# Mutants of a three-helix minibinder against the VCH-CASS1 domain protein

The target is the integron cassette protein VCH-CASS1 chain domain-containing protein from Methylobacterium.

Target sequence: MALFAPVRSETTDLDAVRRYAVRVIAQSEAEDLQMKAVTLALLGGIMWRAAPGSTEMMQDAGGAKAILSTTLGGRNLTFAYDQNTESIEMREGTTDGPVLHRFCNRTLIGDFERTFSALWG

Starting binder: NSKSKEELILDLLIESFEGFSKEVIKEIFKEVSEEERKKKPSPDSIFRIFYRVAIKAQEVLKELKKQ

Computed backbone of the complex, before any changes:
Amino acid sequence: MALFAPVRSETTDLDAVRRYAVRVIAQSEAEDLQMKAVTLALLGGIMWRAAPGSTEMMQDAGGAKAILSTTLGGRNLTFAYDQNTESIEMREGTTDGPVLHRFCNRTLIGDFERTFSALWG
Amino acid sequence: NSKSKEELILDLLIESFEGFSKEVIKEIFKEVSEEERKKKPSPDSIFRIFYRVAIKAQEVLKELKKQ
């Protein structure tokens, strides 16, 4: 069992990101090209910067909500898609943590850079 | 053996646009990456690259449907 944990590094991270992308895109409006772009930009950055092996898709109550957990810049973060507000909520720690940022179809690329620069200094 | 981070991210983009030719997505990624490298260097350019690839791929699909 322990021998499989190191093998889960970036390959397992990619699997988690793939499943998250599919769920968020499926739950968003089909013609909301901006939300798809924002989602993919976010996930690309996570793939690039997250601690290897730290990214996983989480199961919520009922299994309907897309939640991604990762470690960026030494901090544990969660990204939960809220279909009602059509946004991804970035929270510190767990799904009960404070909301640090929301990504939505109005998010500008400069907002990404500011948000993530603050994480790693 | 193991893929580079660039290859893993390219795979994600290709999978996200399953209705597209893989070669089209690769070409868009290459074009956007080259354009971004000509600009002011930034450690966080990766967000801009993927954002622009996603937008451009969807614009190309729109244009193909008009024909």

Every structure here, and every gain, loss or absence of effect, is a computed estimate rather than a measurement.

## K5L and E15K

Binding-wise, the K5L and E15K variant is predicted to be impaired, so the starting binder remains the working design. Both positions lie on the binder's helix 1, and both begin in salt bridges: K5 with the target's E10, E15 with the target's R18. K5 also rests against the target's W48. The mutant yields no placement the model trusts, so its new contacts can't be read. A likely reason is charge: L5 cannot pair with E10, and K15 brings a positive charge towards R18.

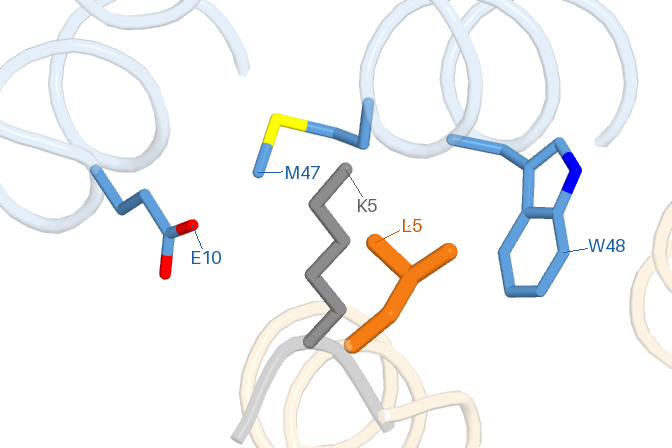
K5L in close-up, with the old side chain gray, the new one orange and the target's E10, M47 and W48 blue. Dashes in these pictures mark polar contacts in a single prediction; the text goes by what most predictions agree on, which may be fewer bonds.

## P43H and Y51N

The P43H and Y51N pair renders the binder less potent, by prediction, at binding the target, and neither substitution is kept. P43 sits in the loop before helix 3, where its backbone hydrogen-bonds to the target's R49. Y51, on helix 3, hydrogen-bonds to the target's Q34 and packs against Q34, A37, A41 and I109. The modelled pose of the mutant is too uncertain to interpret. Asparagine is polar, but it is much smaller than tyrosine and has no ring, so it probably cannot cover the same surface.

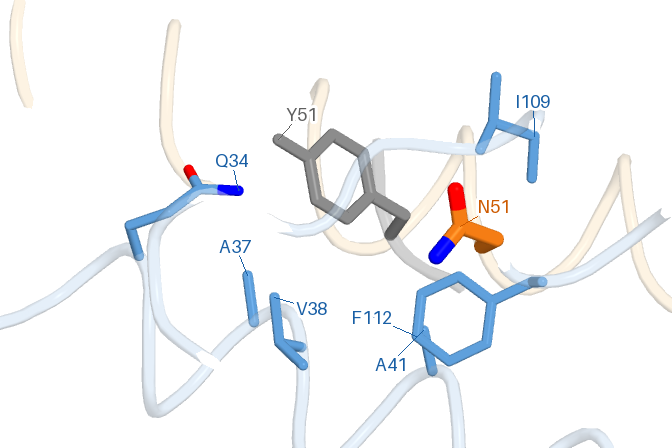
Y51N in close-up, with the target's Q34, A37, V38, A41, I109 and F112.

## L8F and F47Q

Predicted binding verdict, L8F and F47Q in the binder: improved. This mutant becomes the working design. On helix 1, L8 touches only the target's L14, whereas F8 reaches L14, V17, R18 and M47. On helix 3, F47 packs against the target's A41, G45, F112, F116 and W120. Q47 gives up F116 and W120 but gains a hydrogen bond to the backbone of A41. The larger ring at 8 and the new polar contact at 47 may both help, though the pair was never split. The gain comes even though P43 loses its backbone hydrogen bond to R49.

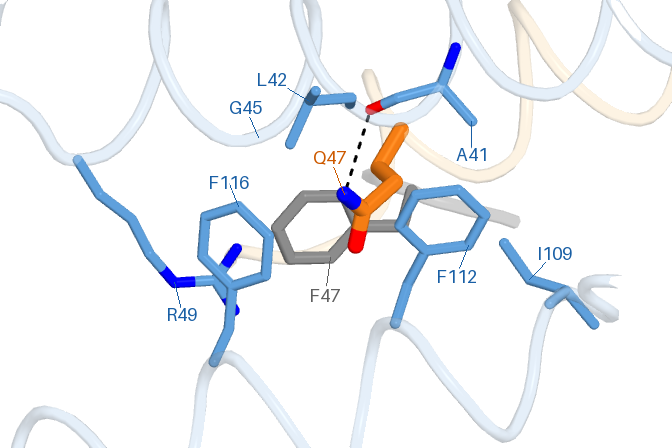
F47Q in close-up, with the target's A41, L42, G45, R49, I109, F112 and F116.

## Y51F and Q58I

Under Y51F and Q58I, predicted affinity for the target goes down, and the working design stands. Both residues are on helix 3, and in the working design both hydrogen-bond to the target's Q34. F51 still packs on A41, L108 and I109 and picks up F112, but it leaves A37. I58 keeps its contact with the target's L33. What disappears is both hydrogen bonds to Q34, and the loss of that polar pairing is the plainest explanation on offer.

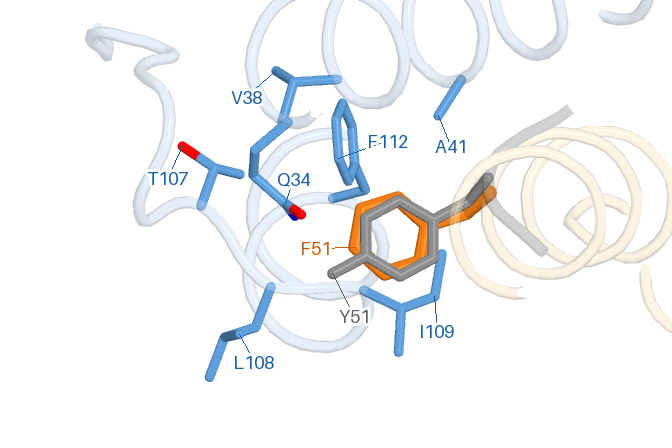
Y51F in close-up, with the target's Q34, V38, A41, T107, L108, I109 and F112.

## L13W and Q58L

When L13W and Q58L are introduced into the working design, binding to the target is predicted to be weakened, and both are dropped. L13, on helix 1, makes only a glancing contact with the target's L40, and W13 packs against it properly. L58, like I58 before it, holds on to L33 and loses the hydrogen bond to Q34. Further off, the binder's K5 swaps E10 for M47, and D44 loses its salt bridge with the target's R49. The added tryptophan contact apparently does not repay these polar losses.

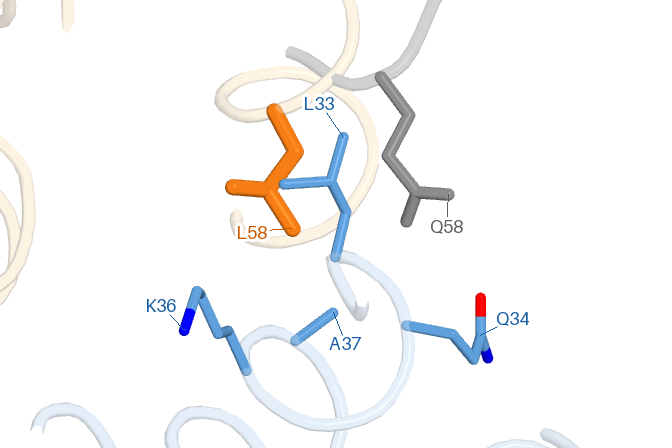
Q58L in close-up, with the target's L33, Q34, K36 and A37.

## D11N and F50R

Binding-wise, the D11N and F50R variant is badly impaired in the predictions, and the working design is unchanged. D11, on helix 1, has no steady contact with the target. F50, on helix 3, packs against the target's L40 and G44. The model finds no dependable pose for the mutant. Arginine is charged where the phenylalanine had an apolar neighbour in L40, which makes F50R the likelier source of trouble, though the two substitutions were made together.

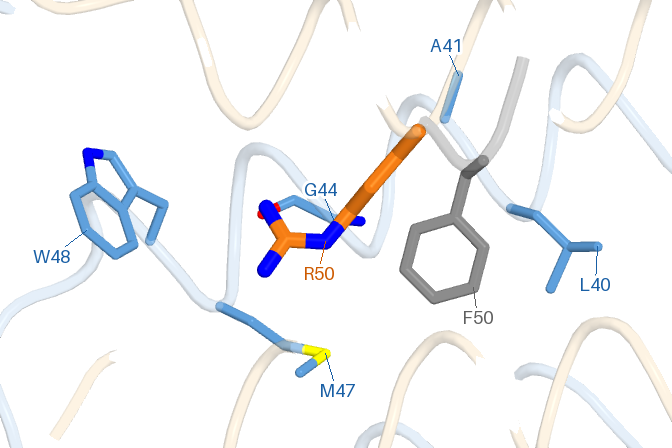
F50R in close-up, with the target's L40, A41, G44, M47 and W48.

## L12V and Q47Y

L12V and Q47Y together render the binder less potent at binding the target, according to the model, so neither is carried forward. On helix 1, L12 packs against the target's A21 and L40, while the shorter V12 touches only R18. On helix 3, Y47 gathers more neighbours than Q47 did, namely G44, G45, F112, E113 and F116, but loses A41 and the hydrogen bond to its backbone. The binder's K5 also loses its salt bridge with E10. More contact at 47 does not rescue the mutant, perhaps because that hydrogen bond matters more.

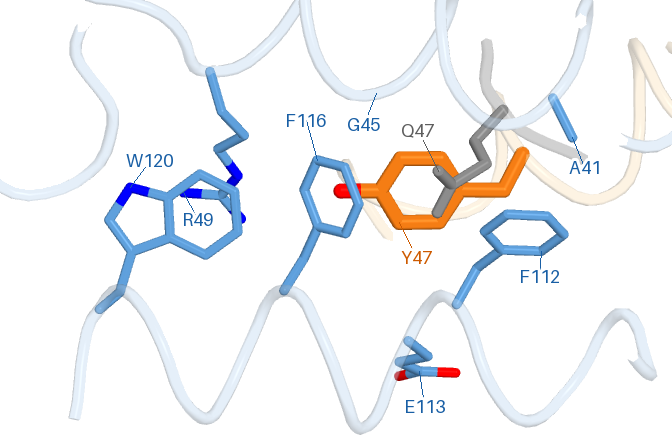
Q47Y in close-up, with the target's A41, G45, R49, F112, E113, F116 and W120.

## F8Y and S16Y

Predicted binding verdict, F8Y and S16Y in the binder: worsened. The working design keeps F8 and S16. Both sit on helix 1. Y8 packs on the target's T11 and L14 but gives up V17, R18 and M47. Y16 turns a faint contact into real packing on I25, K36 and L40, with a hydrogen bond to the backbone of K36. So position 16 gains and position 8 loses. The tyrosine hydroxyl may suit the mostly apolar surroundings of F8 poorly.

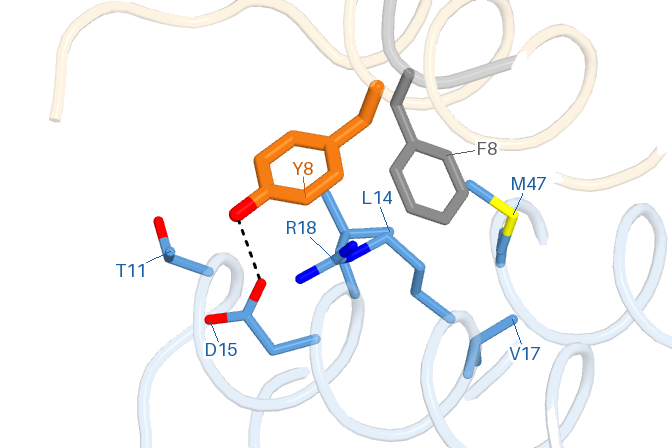
F8Y in close-up, with the target's T11, L14, D15, V17, R18 and M47.

## D44Q and Y51H

Under D44Q and Y51H, affinity for the target is expected to go down, and the working design carries on as before. At the start of helix 3, D44 forms a salt bridge with the target's R49, although it also lies near the like-charged E113. Q44 packs on E113 but has no charge to offer R49. H51 keeps only I109, losing A37, A41, L108 and the hydrogen bond to Q34. The smaller ring probably covers less of this surface than tyrosine does.

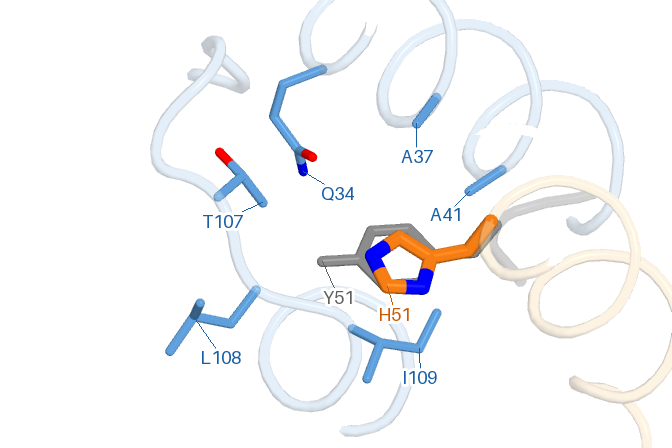
Y51H in close-up, with the target's Q34, A37, A41, T107, L108 and I109.

## Q47I and Y51R

When Q47I and Y51R are introduced into the working design, predicted binding to the target is weakened, and the pair is set aside. I47 packs on the target's A41, G45, F112 and F116 but cannot make the hydrogen bond to the A41 backbone. R51 does keep its hydrogen bond to Q34 and adds one to the backbone of T107, yet it loses packing on A37 and L108. Hydrogen bonding alone therefore seems not to be enough at 51; the aromatic ring appears to count too.

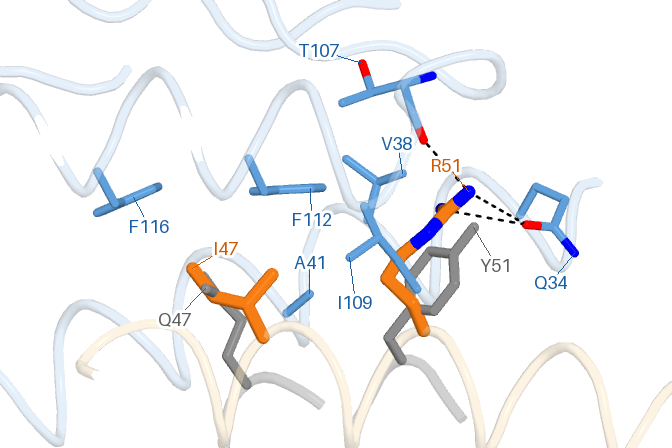
Y51R and Q47I in close-up, with the target's Q34, V38, A41, T107, I109, F112 and F116.

## D11Y and P43F

Binding-wise, the D11Y and P43F variant is impaired, again by prediction, and the working design retains D11 and P43. Y11 finds no steady partner on the target, just as D11 had none. P43 lies lightly against the target's W48 and R49, whereas F43 packs on F116. Elsewhere, the binder's E15 loses its salt bridge with R18, and I46 loses its packing on G44. The new aromatic contact may simply cost more in the surrounding interface than it returns.

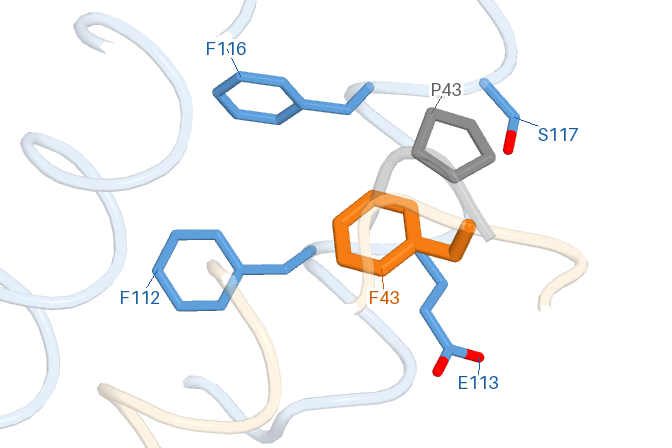
P43F in close-up, the old binder laid onto the new pose, with the target's F112, E113, F116 and S117.

## D44V and F50Y

D44V and F50Y render the binder less potent at binding the target in the computed ranking, and the working design is kept. V44 packs on the target's E113 but, like Q44, cannot form the salt bridge with R49. Y50 stays against G44 and loses L40. Nearby, Q47 also drops its hydrogen bond to the A41 backbone. Losing a charge pair with R49 is a reasonable explanation, with the added hydroxyl at 50 as a possible second one.

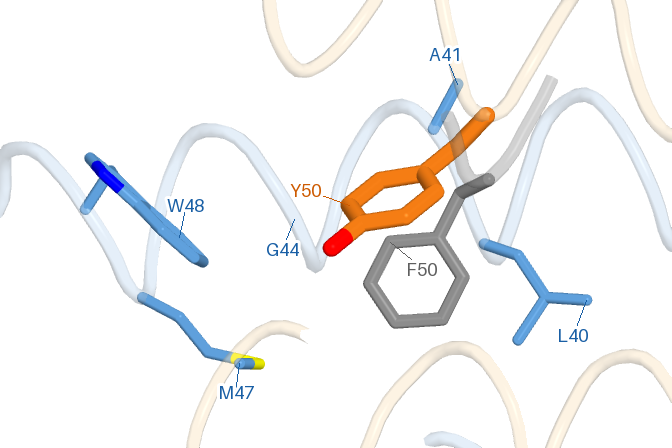
F50Y in close-up, with the target's L40, A41, G44, M47 and W48.

## D11N and E15H

Predicted binding verdict, D11N and E15H in the binder: worsened. Neither substitution enters the working design. N11 has no steady contact with the target, the same as D11. E15 holds a salt bridge with the target's R18, and H15 has no lasting contact at all. The binder's F17 also loses its packing on L40. The missing negative charge opposite R18 is the likeliest cause, since D11 had no contact to lose.

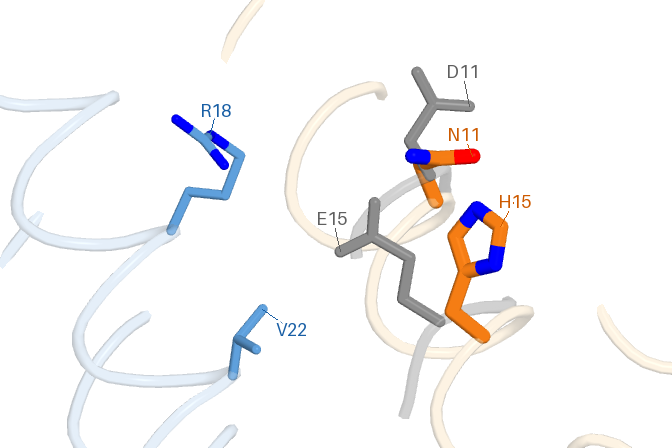
E15H and D11N in close-up, with the target's R18 and V22.

## F8E and F50Q

Under F8E and F50Q, predicted affinity for the target goes down, so both phenylalanines stay in the working design. E8 keeps L14 but loses V17, R18 and M47, even though R18 carries the opposite charge. Q50 packs on the same two target residues as F50, L40 and G44. The binder's K5 also gives up its salt bridge with E10. A charged side chain looks ill-suited to the apolar part of the surface around position 8; the contacts say little about position 50.

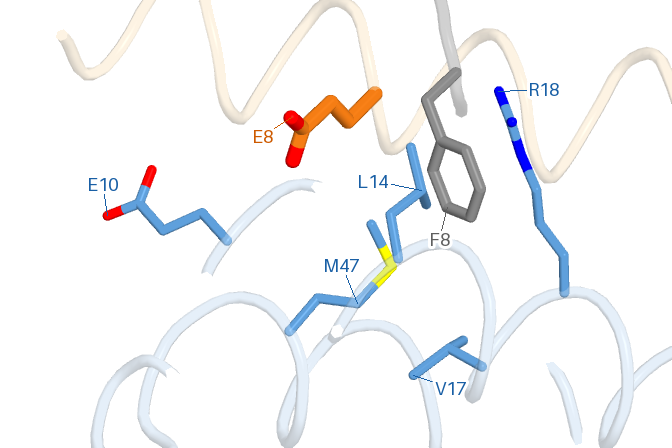
F8E in close-up, with the target's E10, L14, V17, R18 and M47.

## S16D and P43W

When S16D and P43W are introduced into the working design, binding to the target is greatly weakened in the predictions, and they are discarded. S16 only brushes the target's I25, K36 and L40, and P43 only brushes W48 and R49. The modelled mutant has no reliable pose, so the contacts cannot show which substitution does the damage. Tryptophan is far bulkier than proline, and crowding in the loop is one possibility.

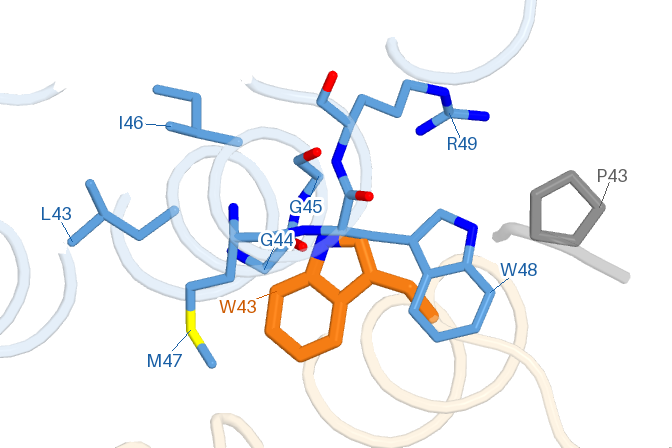
P43W in close-up, the variant laid onto the earlier design's pose, with the target's L43, G44, G45, I46, M47, W48 and R49.

## L12M and R48E

Binding-wise, the L12M and R48E variant is impaired, as far as the model can tell, and the working design does not change. M12 keeps A21 and L40 and adds V17 and R18, so it touches more of the target than L12 did. On helix 3, R48 packs on I109 and forms a salt bridge with the target's E113. E48 keeps the packing but places a negative charge near another one. That reversal of charge is the likelier cause.

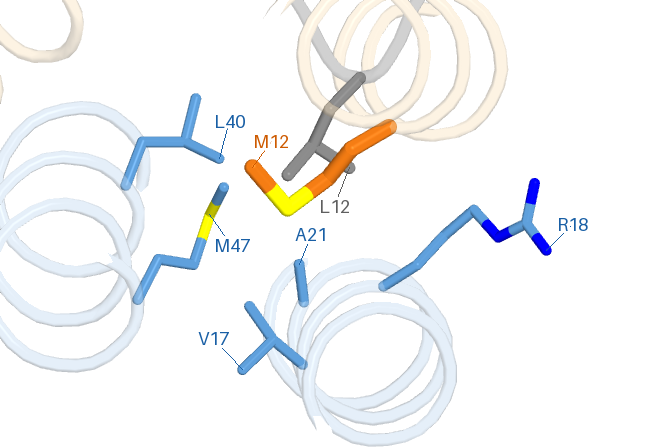
L12M in close-up, with the target's V17, R18, A21, L40 and M47.

## F8R and Q58R

F8R and Q58R render the binder much less potent at binding the target, on the model's estimate, and the working design keeps F8 and Q58. F8 spans the target's L14, V17, R18 and M47, while Q58 packs on L33 and hydrogen-bonds to Q34. No trustworthy arrangement emerges for the mutant. At position 8, an arginine would put a positive charge beside R18, which probably contributes.

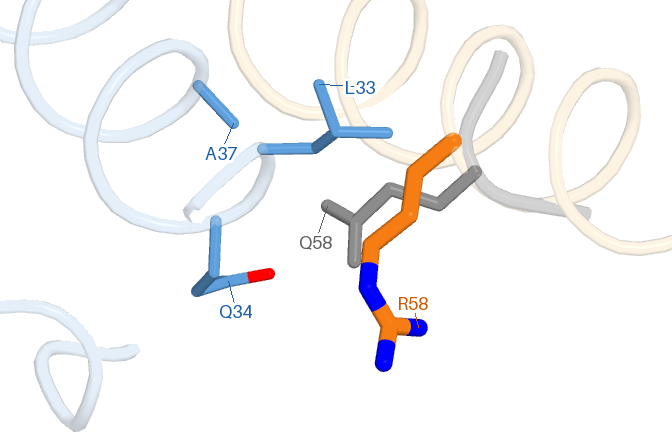
Q58R in close-up, with the target's L33, Q34 and A37.

## K5R and I46A

Predicted binding verdict, K5R and I46A in the binder: greatly improved. This mutant becomes the new working design. K5 packs on the target's E10 and pairs with it in a salt bridge. R5 leaves E10 and instead packs on F4, V7, L14 and W48, with hydrogen bonds to S9 and to its backbone. A46, though smaller than I46, still rests on G44 and W48. Around them, the binder's E6 and S33 reach L3, I9 reaches F4, and D44 is no longer crowded by E113. Arginine's extra hydrogen-bonding capacity plausibly helps, but I46A came with it and the credit cannot be divided.

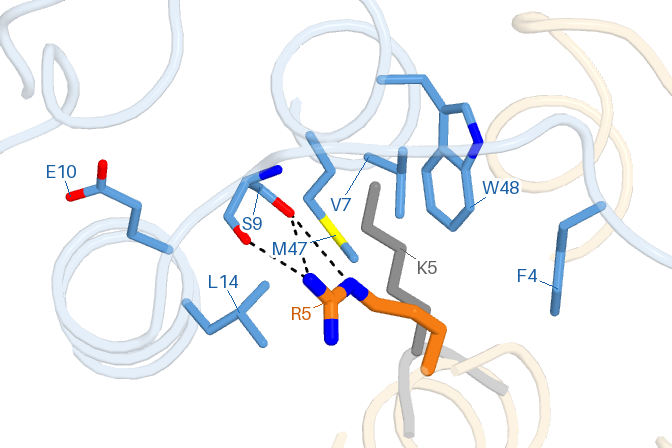
K5R in close-up, with the target's F4, V7, S9, E10, L14, M47 and W48.

## R5I and F8Y

Under R5I and F8Y, affinity for the target is predicted to fall sharply, and the working design is retained. R5 has its packing and its hydrogen bonds at S9 to lose, and F8 has its contacts with L14, V17, R18 and M47. The mutant has no pose firm enough to show what replaces them. Isoleucine cannot make side-chain hydrogen bonds, which fits the drop, though F8Y may share the blame.

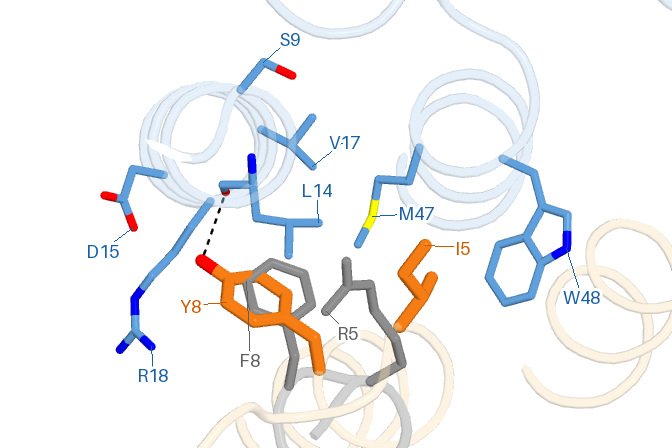
R5I and F8Y in close-up, with the target's S9, L14, D15, V17, R18, M47 and W48.

## The best design

The best predicted binder is the K5R and I46A mutant, which also carries L8F and F47Q. It is computed to be far better than the starting binder, and its modelled interface is confident.

Final binder: NSKSREEFILDLLIESFEGFSKEVIKEIFKEVSEEERKKKPSPDSAQRIFYRVAIKAQEVLKELKKQ

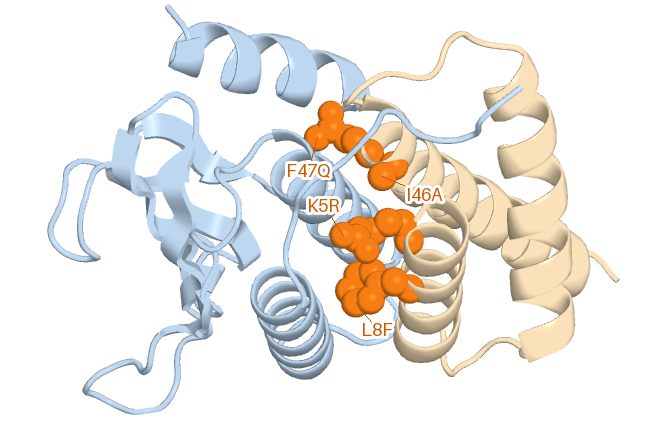
The whole final complex, with the target pale blue, the binder pale orange and the side chains that differ from the start shown as orange spheres.

## What this target wants from a binder

On helix 1, the predictions favor a long, positively charged side chain at position 5, with arginine ahead of lysine; both aliphatic replacements fared worse, always alongside another substitution. Position 8 favors phenylalanine, which meets L14, V17, R18 and M47. Tyrosine, glutamate and arginine there all came with losses. Position 15 favors glutamate, facing the target's R18, and position 12 did best as leucine.

On helix 3, position 51 favors tyrosine, which combines an aromatic surface with a hydrogen bond to Q34; asparagine, phenylalanine, histidine and arginine all did worse. Position 58 favors glutamine, which also serves Q34. Position 47 seems to prefer glutamine, with its hydrogen bond to the A41 backbone, over larger or greasier side chains. Position 50 favors phenylalanine, position 44 an aspartate facing R49, and position 48 an arginine facing E113. Alanine is tolerated at 46, at least alongside R5.

The things to avoid are charge beside the apolar patches at 8 and 50, like charges facing R18 or E113, and bulky aromatics at 43. Extra contact is not a reliable guide either: W13, Y16, Y47 and M12 all touched more of the target in mutants predicted to bind less well. Because every mutant carried two substitutions, these preferences remain inferences, and single substitutions would be the way to test them.